User: How does a nanobody grip a surface where small nonpolar patches lie among exposed backbone groups and charged side chains? That is the problem at this site on an Fe2+ transport protein.

Target: MVVPLLSLLPGERGIVVDLRGGPNFRSRLYAMGLAPGAVVRVLENYPRGPLIVEVGGTRIALGKGMAARVFVRKL

Starting nanobody: QWQLVESGGGLVQAGGSLRLSCTASGFTISDLLLGWYRQTAGNEREWVALIAGGDFTIYADSVKGRFTISRDNAKNTVYLQMNSLKPEDTAVYYCTATDTGRGGGRGKRYWGQGTPVTVSS

Structure prediction before any mutation:
Amino acid sequence: MVVPLLSLLPGERGIVVDLRGGPNFRSRLYAMGLAPGAVVRVLENYPRGPLIVEVGGTRIALGKGMAARVFVRKL
Amino acid sequence: QWQLVESGGGLVQAGGSLRLSCTASGFTISDLLLGWYRQTAGNEREWVALIAGGDFTIYADSVKGRFTISRDNAKNTVYLQMNSLKPEDTAVYYCTATDTGRGGGRGKRYWGQGTPVTVSS
Repeated sequence: MVVPLLSLLPGERGIVVDLRGGPNFRSRLYAMGLAPGAVVRVLENYPRGPLIVEVGGTRIALGKGMAARVFVRKL
Repeated sequence: QWQLVESGGGLVQAGGSLRLSCTASGFTISDLLLGWYRQTAGNEREWVALIAGGDFTIYADSVKGRFTISRDNAKNTVYLQMNSLKPEDTAVYYCTATDTGRGGGRGKRYWGQGTPVTVSS
């Protein structure tokens, strides 16, 4: 099932399948390790704050708008 | 005891419209992440639409421009307005409400029972 990363609960994982944005948006996410095929684990999903994820052992924070444009296959 | 109850499904001709409703009881939806999924026989459940805090909405590409998710917090209800329906939209539609937690790494996802939608050609 392919869903926005924003929809995952803490402890859930997904494989990145699509980044819906322009080249600058994609380049920023690639630099963070969020390329297609990457495994992403959600650590925290704050109701009015960032999504905190782990990618390749590194924690990163995503705003809600960015997290809604990262699409994952839920594991 | 909590519940999500979908309604508004049925049989409609291609090109037609339906409005699905999903009413929560036992909890309030105001701060929750709300969504709609659908499932055809023999297939995985497919994400359709999501509405987050501040009424931020996103849609699957297959329904973008045709479907609209909304909510009415006073009625504790989330909606899916489905326009320009196609036979491919035939599925059982499920609503969800997700409490993402507040730190500490815990959240909870609630599911409705589903409402069938059939779009005839």

Advisor: It has to cover the nonpolar patches while giving buried polar groups partners. All structures here are computed, and each verdict on binding is a prediction drawn from a modeled interface, not a measurement. Numbering runs sequentially along each chain, without an antibody scheme.

Initially, the binder's framework Trp47 rests against target Pro4 and Phe71, and its three binding loops, CDR1 to CDR3, reach target residues including Ser7, Leu9, Asn45 and Ala68. Every mutation is in the binder, and each mutant is built on and compared with the best design so far.

User: What does Gly53→Ala do in CDR2, where the glycine has no lasting target contact?

Advisor: It is predicted to strengthen binding and is kept. Ala53 sits against target Pro47 and Arg48, its backbone hydrogen-bonding to the latter, while binder Thr100 gains contact with target Leu9. The methyl group probably fills a small gap.

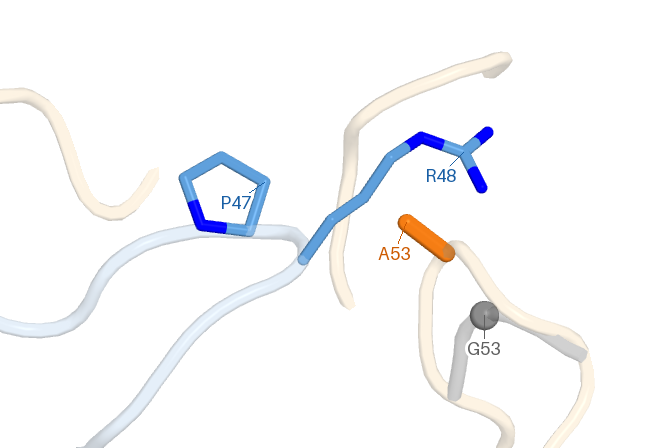
Gly53→Ala beside target Pro47 and Arg48, with the old residue gray, the new one orange and target residues blue. These views use one predicted model apiece and draw its polar contacts as dashes; the text counts only contacts that most of the models share.

User: What about Asp31→Trp in CDR1 with Gly107→Phe in CDR3? Asp31 forms a salt bridge with target Arg48, and Gly107 grazes target Leu9.

Advisor: The predicted effect is strongly negative, so both are dropped. No reliable bound arrangement emerges. Lost charge pairing or added bulk could be responsible, but the two mutations cannot be separated.

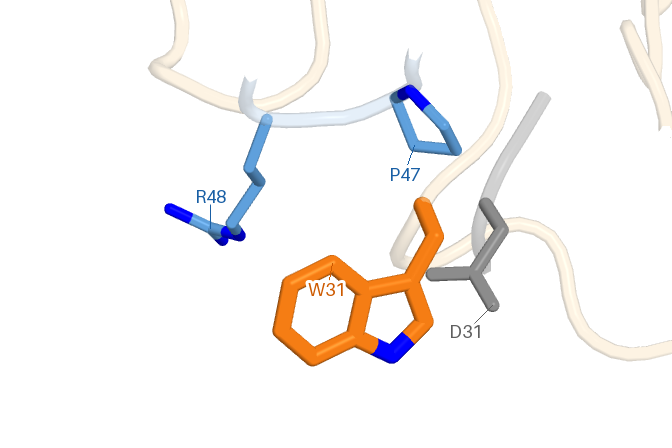
Asp31→Trp with target Pro47 and Arg48.

User: Leu50 in CDR2 lies against target Pro4. How does Leu50→Val fare?

Advisor: It is expected to reduce affinity, and leucine stays. Val50 holds no lasting target contact, probably because it is too short to reach. Elsewhere, binder Ser30 and Leu33 gain contacts, while Thr100 loses target Leu9.

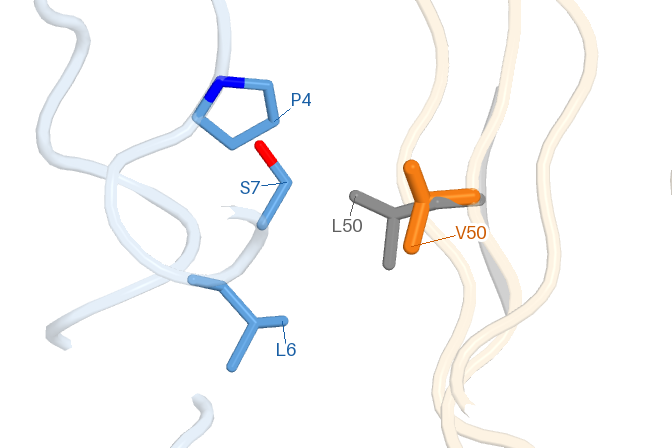
Leu50→Val with target Pro4, Leu6 and Ser7.

User: And Lys108→Arg in CDR3, where the lysine only brushes target Leu9?

Advisor: Predicted binding is about unchanged, so lysine remains. Arginine brushes the same residue and keeps the same charge, apparently offering nothing new.

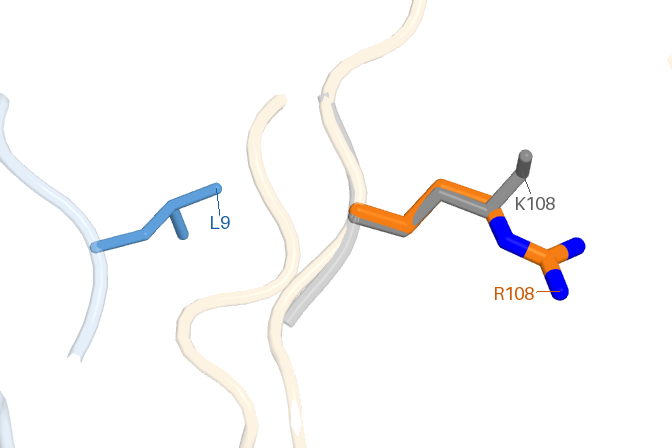
Lys108→Arg near target Leu9.

User: Suppose Leu50→Val comes with Ala53→His. Leu50 meets target Pro4, and Ala53 meets target Pro47 and Arg48.

Advisor: This mutant is predicted to weaken binding greatly and is discarded. Val50 again loses its contact. His53 still touches target Arg48, but without the backbone hydrogen bond or the Pro47 contact. Since Val50 alone costs less, histidine seems to add harm, perhaps by being too large for the space.

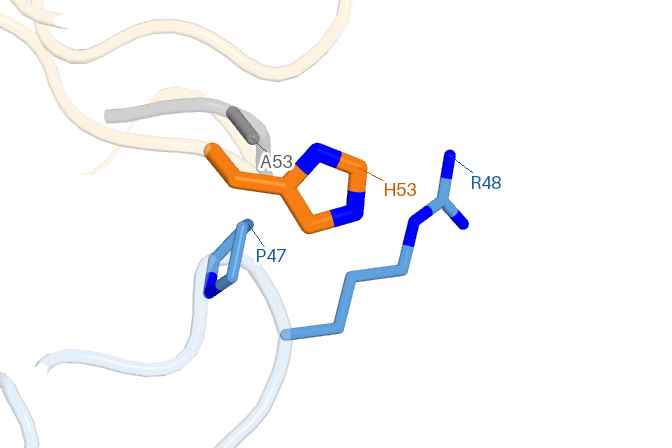
Ala53→His beside target Pro47 and Arg48.

User: Phe56 in CDR2 covers Gly65 and Ala68 on a target helix. What happens with Phe56→Leu?

Advisor: The predicted effect is positive, and Leu56 is carried forward. It lies against target Lys64 and Ala68, and the backbone of binder Ser30 gains a hydrogen bond to target Arg48. A smaller aliphatic group may follow this helix better than a flat ring.

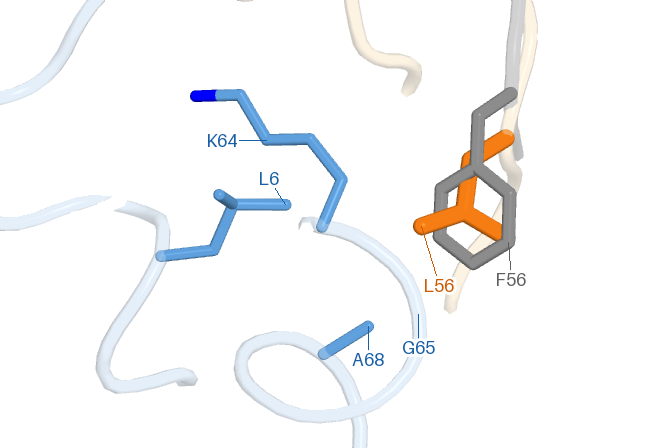
Phe56→Leu with target Leu6, Lys64, Gly65 and Ala68.

User: What about Leu33→Thr in CDR1 with Gly101→Val and Gly105→Tyr in CDR3? On the target, Leu33 contacts Ser7, Gly101 grazes Asn45, and Gly105 skims Pro10 and Glu44.

Advisor: Together they are expected to reduce affinity, and none is kept. Thr33 and Val101 have no persistent contacts, and Tyr105 only skims target Pro10. Binder Ser30 loses its hydrogen bond, although Asp31 and Thr100 gain contacts with target prolines. The losses may outweigh those gains, but no single mutation can be blamed.

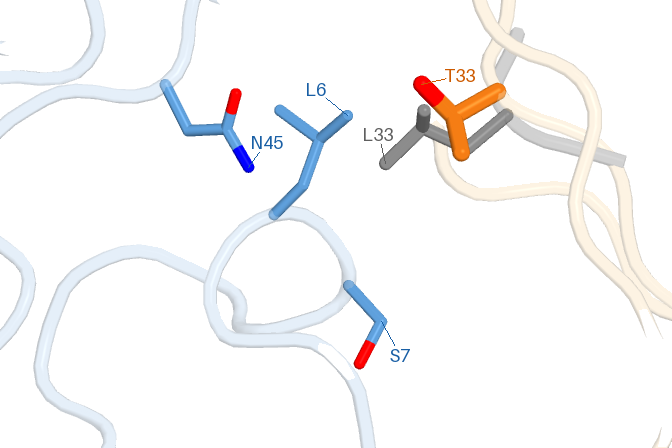
Leu33→Thr with target Leu6, Ser7 and Asn45.

User: With Leu56 in place, Lys108 still just brushes target Leu9. What does Lys108→Arg do here?

Advisor: Again the predicted effect is about neutral, and it is not adopted. Arginine makes the same faint contact, suggesting that this position is peripheral.

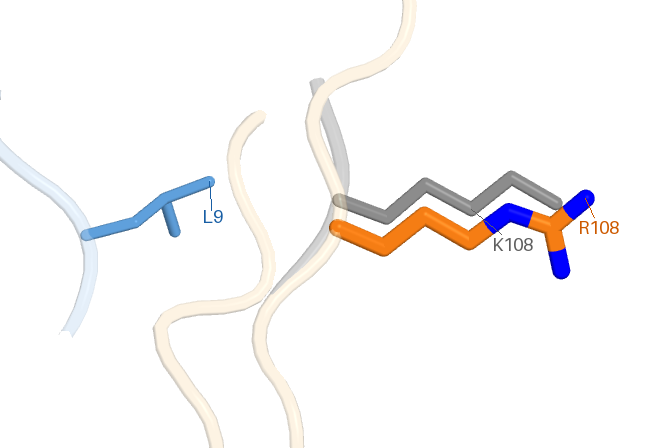
Lys108→Arg beside target Leu9.

User: Consider Ala52→Asn in CDR2 with Gly105→Arg and Arg109→Lys in CDR3. Ala52 grazes target Leu6, and Gly105 skims target Pro10 and Glu44. What does Arg109 do, and how does the mutant fare?

Advisor: Arg109 hydrogen-bonds to the target's Ser7 backbone, lies on Leu9 and forms a salt bridge with Glu12, though it also approaches the positive Lys74. The mutant is expected to leave affinity about the same and is set aside.

Lys109 merely brushes target Ser7, Asn52 grazes target Lys64, and Arg105 finds no regular partner. The contacts do not explain why losing the arginine's network costs so little.

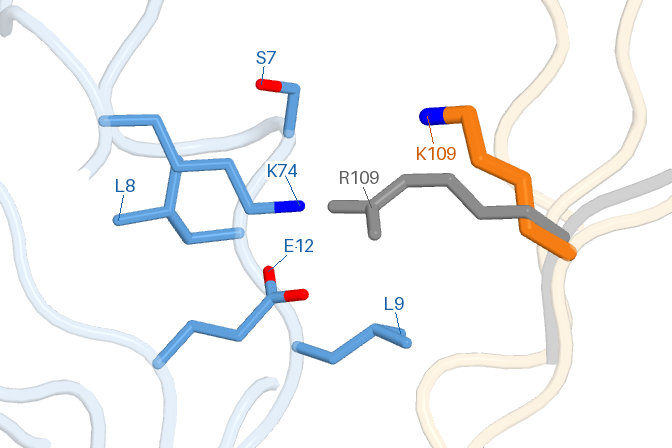
Arg109→Lys with target Ser7, Leu9, Glu12 and Lys74.

User: How about Leu56→Ile, given that the leucine meets target Lys64 and Ala68?

Advisor: Little change in binding is predicted, and leucine stays. Ile56 retains only the Lys64 contact, so the position seems to tolerate either branching pattern at this size.

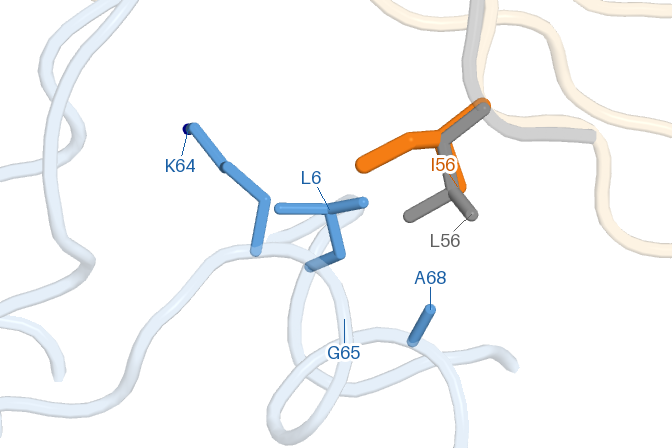
Leu56→Ile with target Leu6, Lys64, Gly65 and Ala68.

User: What of Asp31→Asn and Leu33→Thr with Thr98→Ser in CDR3? Asp31 pairs with target Arg48, Leu33 meets target Ser7, and Thr98 rests on target Leu9.

Advisor: The predicted effect is roughly neutral, and none is carried forward. Asn31 replaces the salt bridge with a hydrogen bond, Thr33 loses regular contact, and Ser98 lightly touches target Ser7 and Leu9. A neutral polar partner may be enough for target Arg48, and Thr33 is evidently tolerable in this combination.

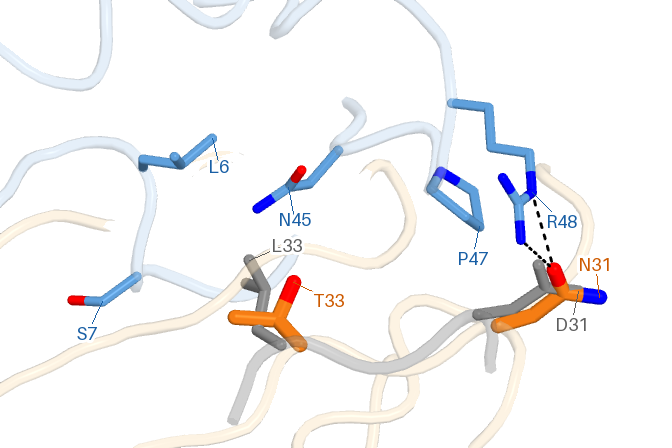
Asp31→Asn and Leu33→Thr with target Leu6, Ser7, Asn45, Pro47 and Arg48.

User: And Ala53→Trp with Arg109→Trp? Ala53 adjoins target Pro47 and Arg48, while Arg109 engages target Ser7, Leu9 and Glu12.

Advisor: The pair is expected to reduce affinity sharply and is rejected. The complex cannot be modeled with confidence, so the new contacts are unknown. Crowding at position 53 would fit the histidine result, but Trp109, which cannot form a salt bridge, may also contribute.

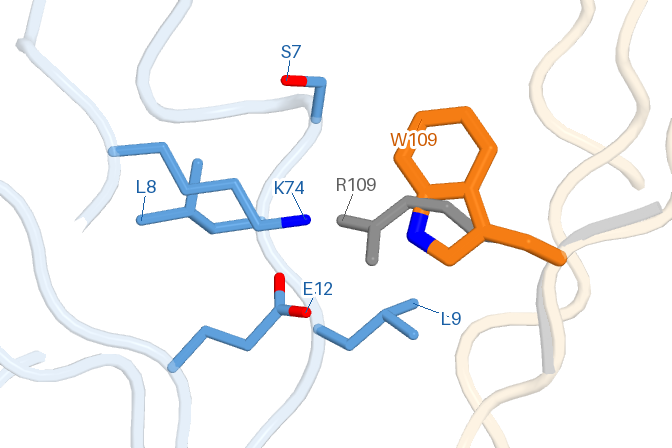
Arg109→Trp with target Ser7, Leu9, Glu12 and Lys74.

User: What about Leu33→Ile, Thr98→Asn and Gly105→Arg? On the target, Leu33 meets Ser7, Thr98 meets Leu9, and Gly105 skims Pro10 and Glu44.

Advisor: This mutant is predicted to strengthen binding and becomes the best design so far. Asn98 keeps the Leu9 contact and adds a hydrogen bond to the target's Ser7 backbone. Ile33 only grazes target Leu6 and Asn45, and Arg105 has no lasting partner. Binder Asp31 and Leu50 gain contacts with target Pro47 and Leu6, respectively. The new hydrogen bond is a plausible cause, though this mutant does not isolate it.

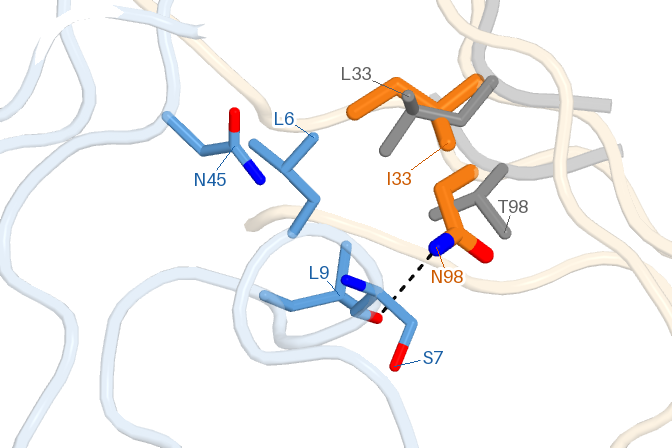
Thr98→Asn and Leu33→Ile with target Leu6, Ser7, Leu9 and Asn45.

User: Ser30 in CDR1 hydrogen-bonds through its backbone to target Arg48. What does Ser30→Asp do?

Advisor: Expected affinity hardly moves, so serine remains. Asp30 makes only glancing contact with that arginine. Placing an opposite charge nearby does not guarantee a salt bridge.

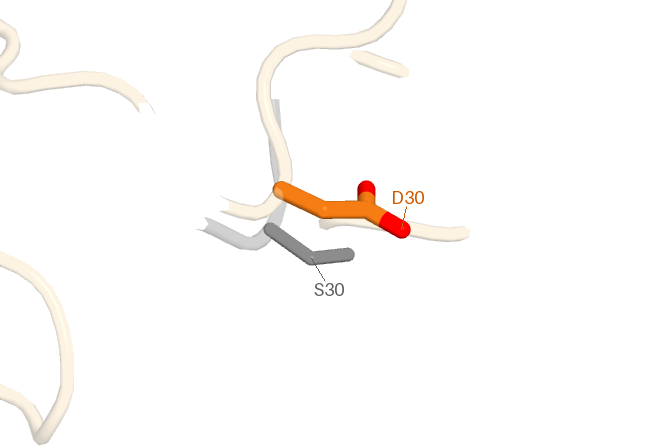
Ser30→Asp, with no target residue close enough to be drawn.

User: And Asn98→Val, where the asparagine engages the target's Ser7 backbone and Leu9?

Advisor: The predicted effect is negative, and Asn98 stays. Valine still lies on target Leu9, but its side chain cannot hydrogen-bond. This single mutation supports the inference that the amide's bond to the target backbone matters.

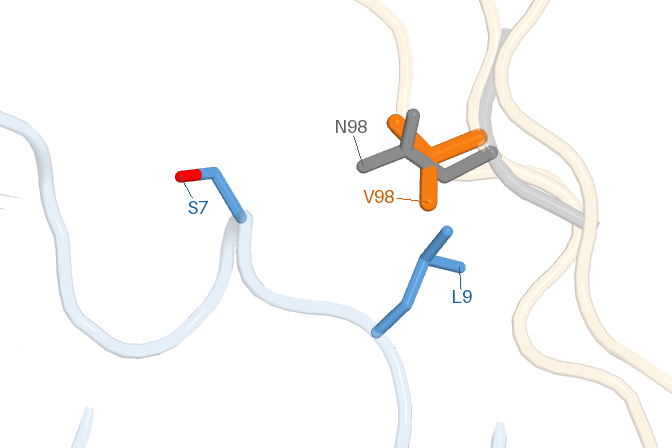
Asn98→Val with target Ser7 and Leu9.

User: How do Ser30→Ile, Ile33→Val and, in CDR3, Asp99→Ser fare together? Ser30 bonds to target Arg48, Ile33 grazes target Leu6 and Asn45, and Asp99 brushes target Leu9.

Advisor: Binding is predicted to stay much the same, and they are not retained. Ile30 loses contact, while Val33 and Ser99 touch the target only lightly. Binder Asp31 shifts its packing from target Pro47 to Arg48. In CDR3, Thr100 lets go of target Asn45, but the backbones of Gly103 and Gly104 bond to target Tyr46 and Asn45, respectively. Gains and losses may cancel.

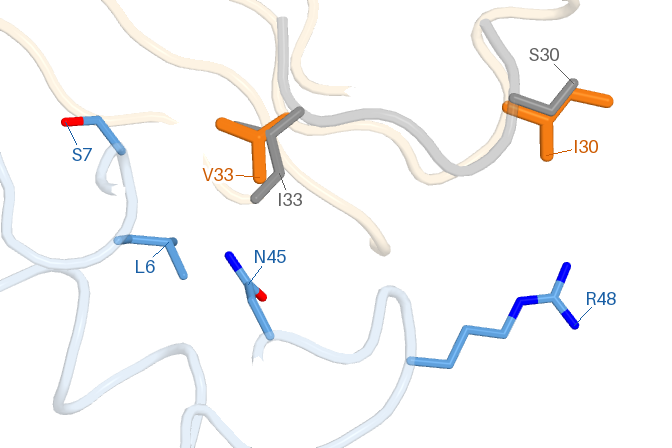
Ile33→Val and Ser30→Ile with target Leu6, Ser7, Asn45 and Arg48.

User: What about Asp55→Gly in CDR2 with Gly107→Pro? Asp55 has no regular target contact, and Gly107 grazes target Leu9.

Advisor: They are expected to enhance affinity, and both are kept. Pro107 nestles against target Leu9 and Pro10, while Gly55 remains without a partner. The proline ring may cover this nonpolar patch and stiffen CDR3, although removing the charge or freeing the backbone at position 55 could also help.

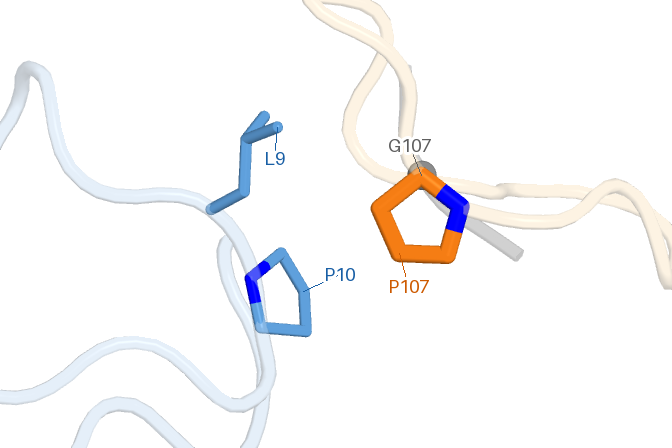
Gly107→Pro with target Leu9 and Pro10.

User: And Ser30→Trp, Asp99→Ile and Pro107→Leu? On the target, Ser30 bonds to Arg48, Asp99 brushes Leu9, and Pro107 covers Leu9 and Pro10.

Advisor: The combination is predicted to weaken binding severely and is dropped. Trp30 and Ile99 hold no lasting contacts, and Leu107 meets target Pro10 and Asn45, leaving Leu9. Binder Ile33 and Trp47 gain contacts, but Leu50 loses target Pro4, and Asp31 and Ala53 lose target Pro47. Such scattered changes suggest a shifted fit, which cannot be assigned to one mutation.

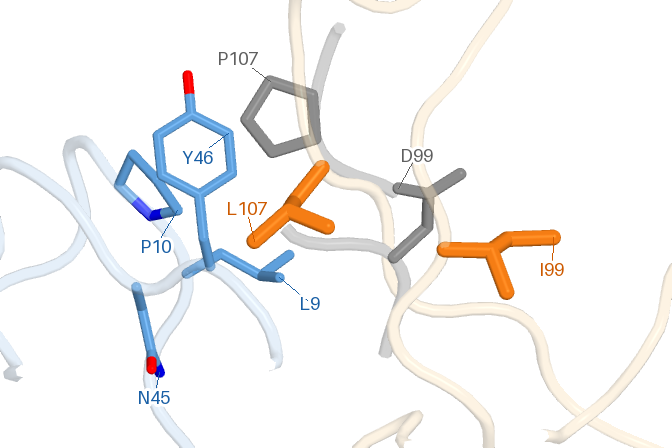
Pro107→Leu and Asp99→Ile with target Leu9, Pro10, Asn45 and Tyr46.

User: Which design is best overall?

Advisor: It carries Leu33→Ile, Gly53→Ala, Asp55→Gly, Phe56→Leu, Thr98→Asn, Gly105→Arg and Gly107→Pro. Its interface is modeled with confidence, and it is predicted to bind far more strongly than the starting nanobody.

Final design: QWQLVESGGGLVQAGGSLRLSCTASGFTISDLILGWYRQTAGNEREWVALIAAGGLTIYADSVKGRFTISRDNAKNTVYLQMNSLKPEDTAVYYCTANDTGRGGRRPKRYWGQGTPVTVSS

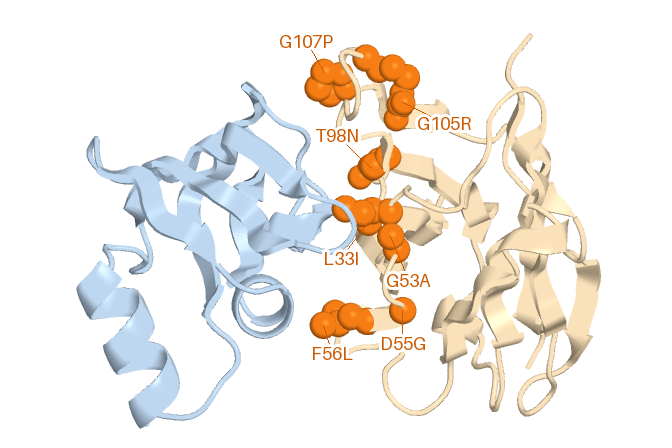
The final complex, with the target pale blue, the binder pale orange and side chains that differ from the start as orange spheres.

User: So what does this target want from a binder?

Advisor: The predictions favor closely fitted nonpolar groups beside well-placed hydrogen bonds. Binder Trp47, Leu50 and Ile58 cover the patch around target Pro4, with leucine's reach preferred to valine's at 50. Alanine suits position 53 beside target Pro47 and Arg48, and leucine or isoleucine suits 56 against the helix. Along target Ser7 to Pro10, the favored design uses an amide at 98 to bond to the backbone and a proline at 107, whose benefit is seen only together with Gly55.

Binder Asp31, Asp61 and Arg109 pair with target Arg48, Arg20 and Glu12, though Asn31 and Lys109 are tolerated in combinations. The roles of Trp47, Ile58 and Asp61 rest on modeled contacts alone. The predictions argue against shortening Leu50, removing the hydrogen bond at 98 or putting a large ring at 53, and they disfavor every tested combination that introduces tryptophan into these loops.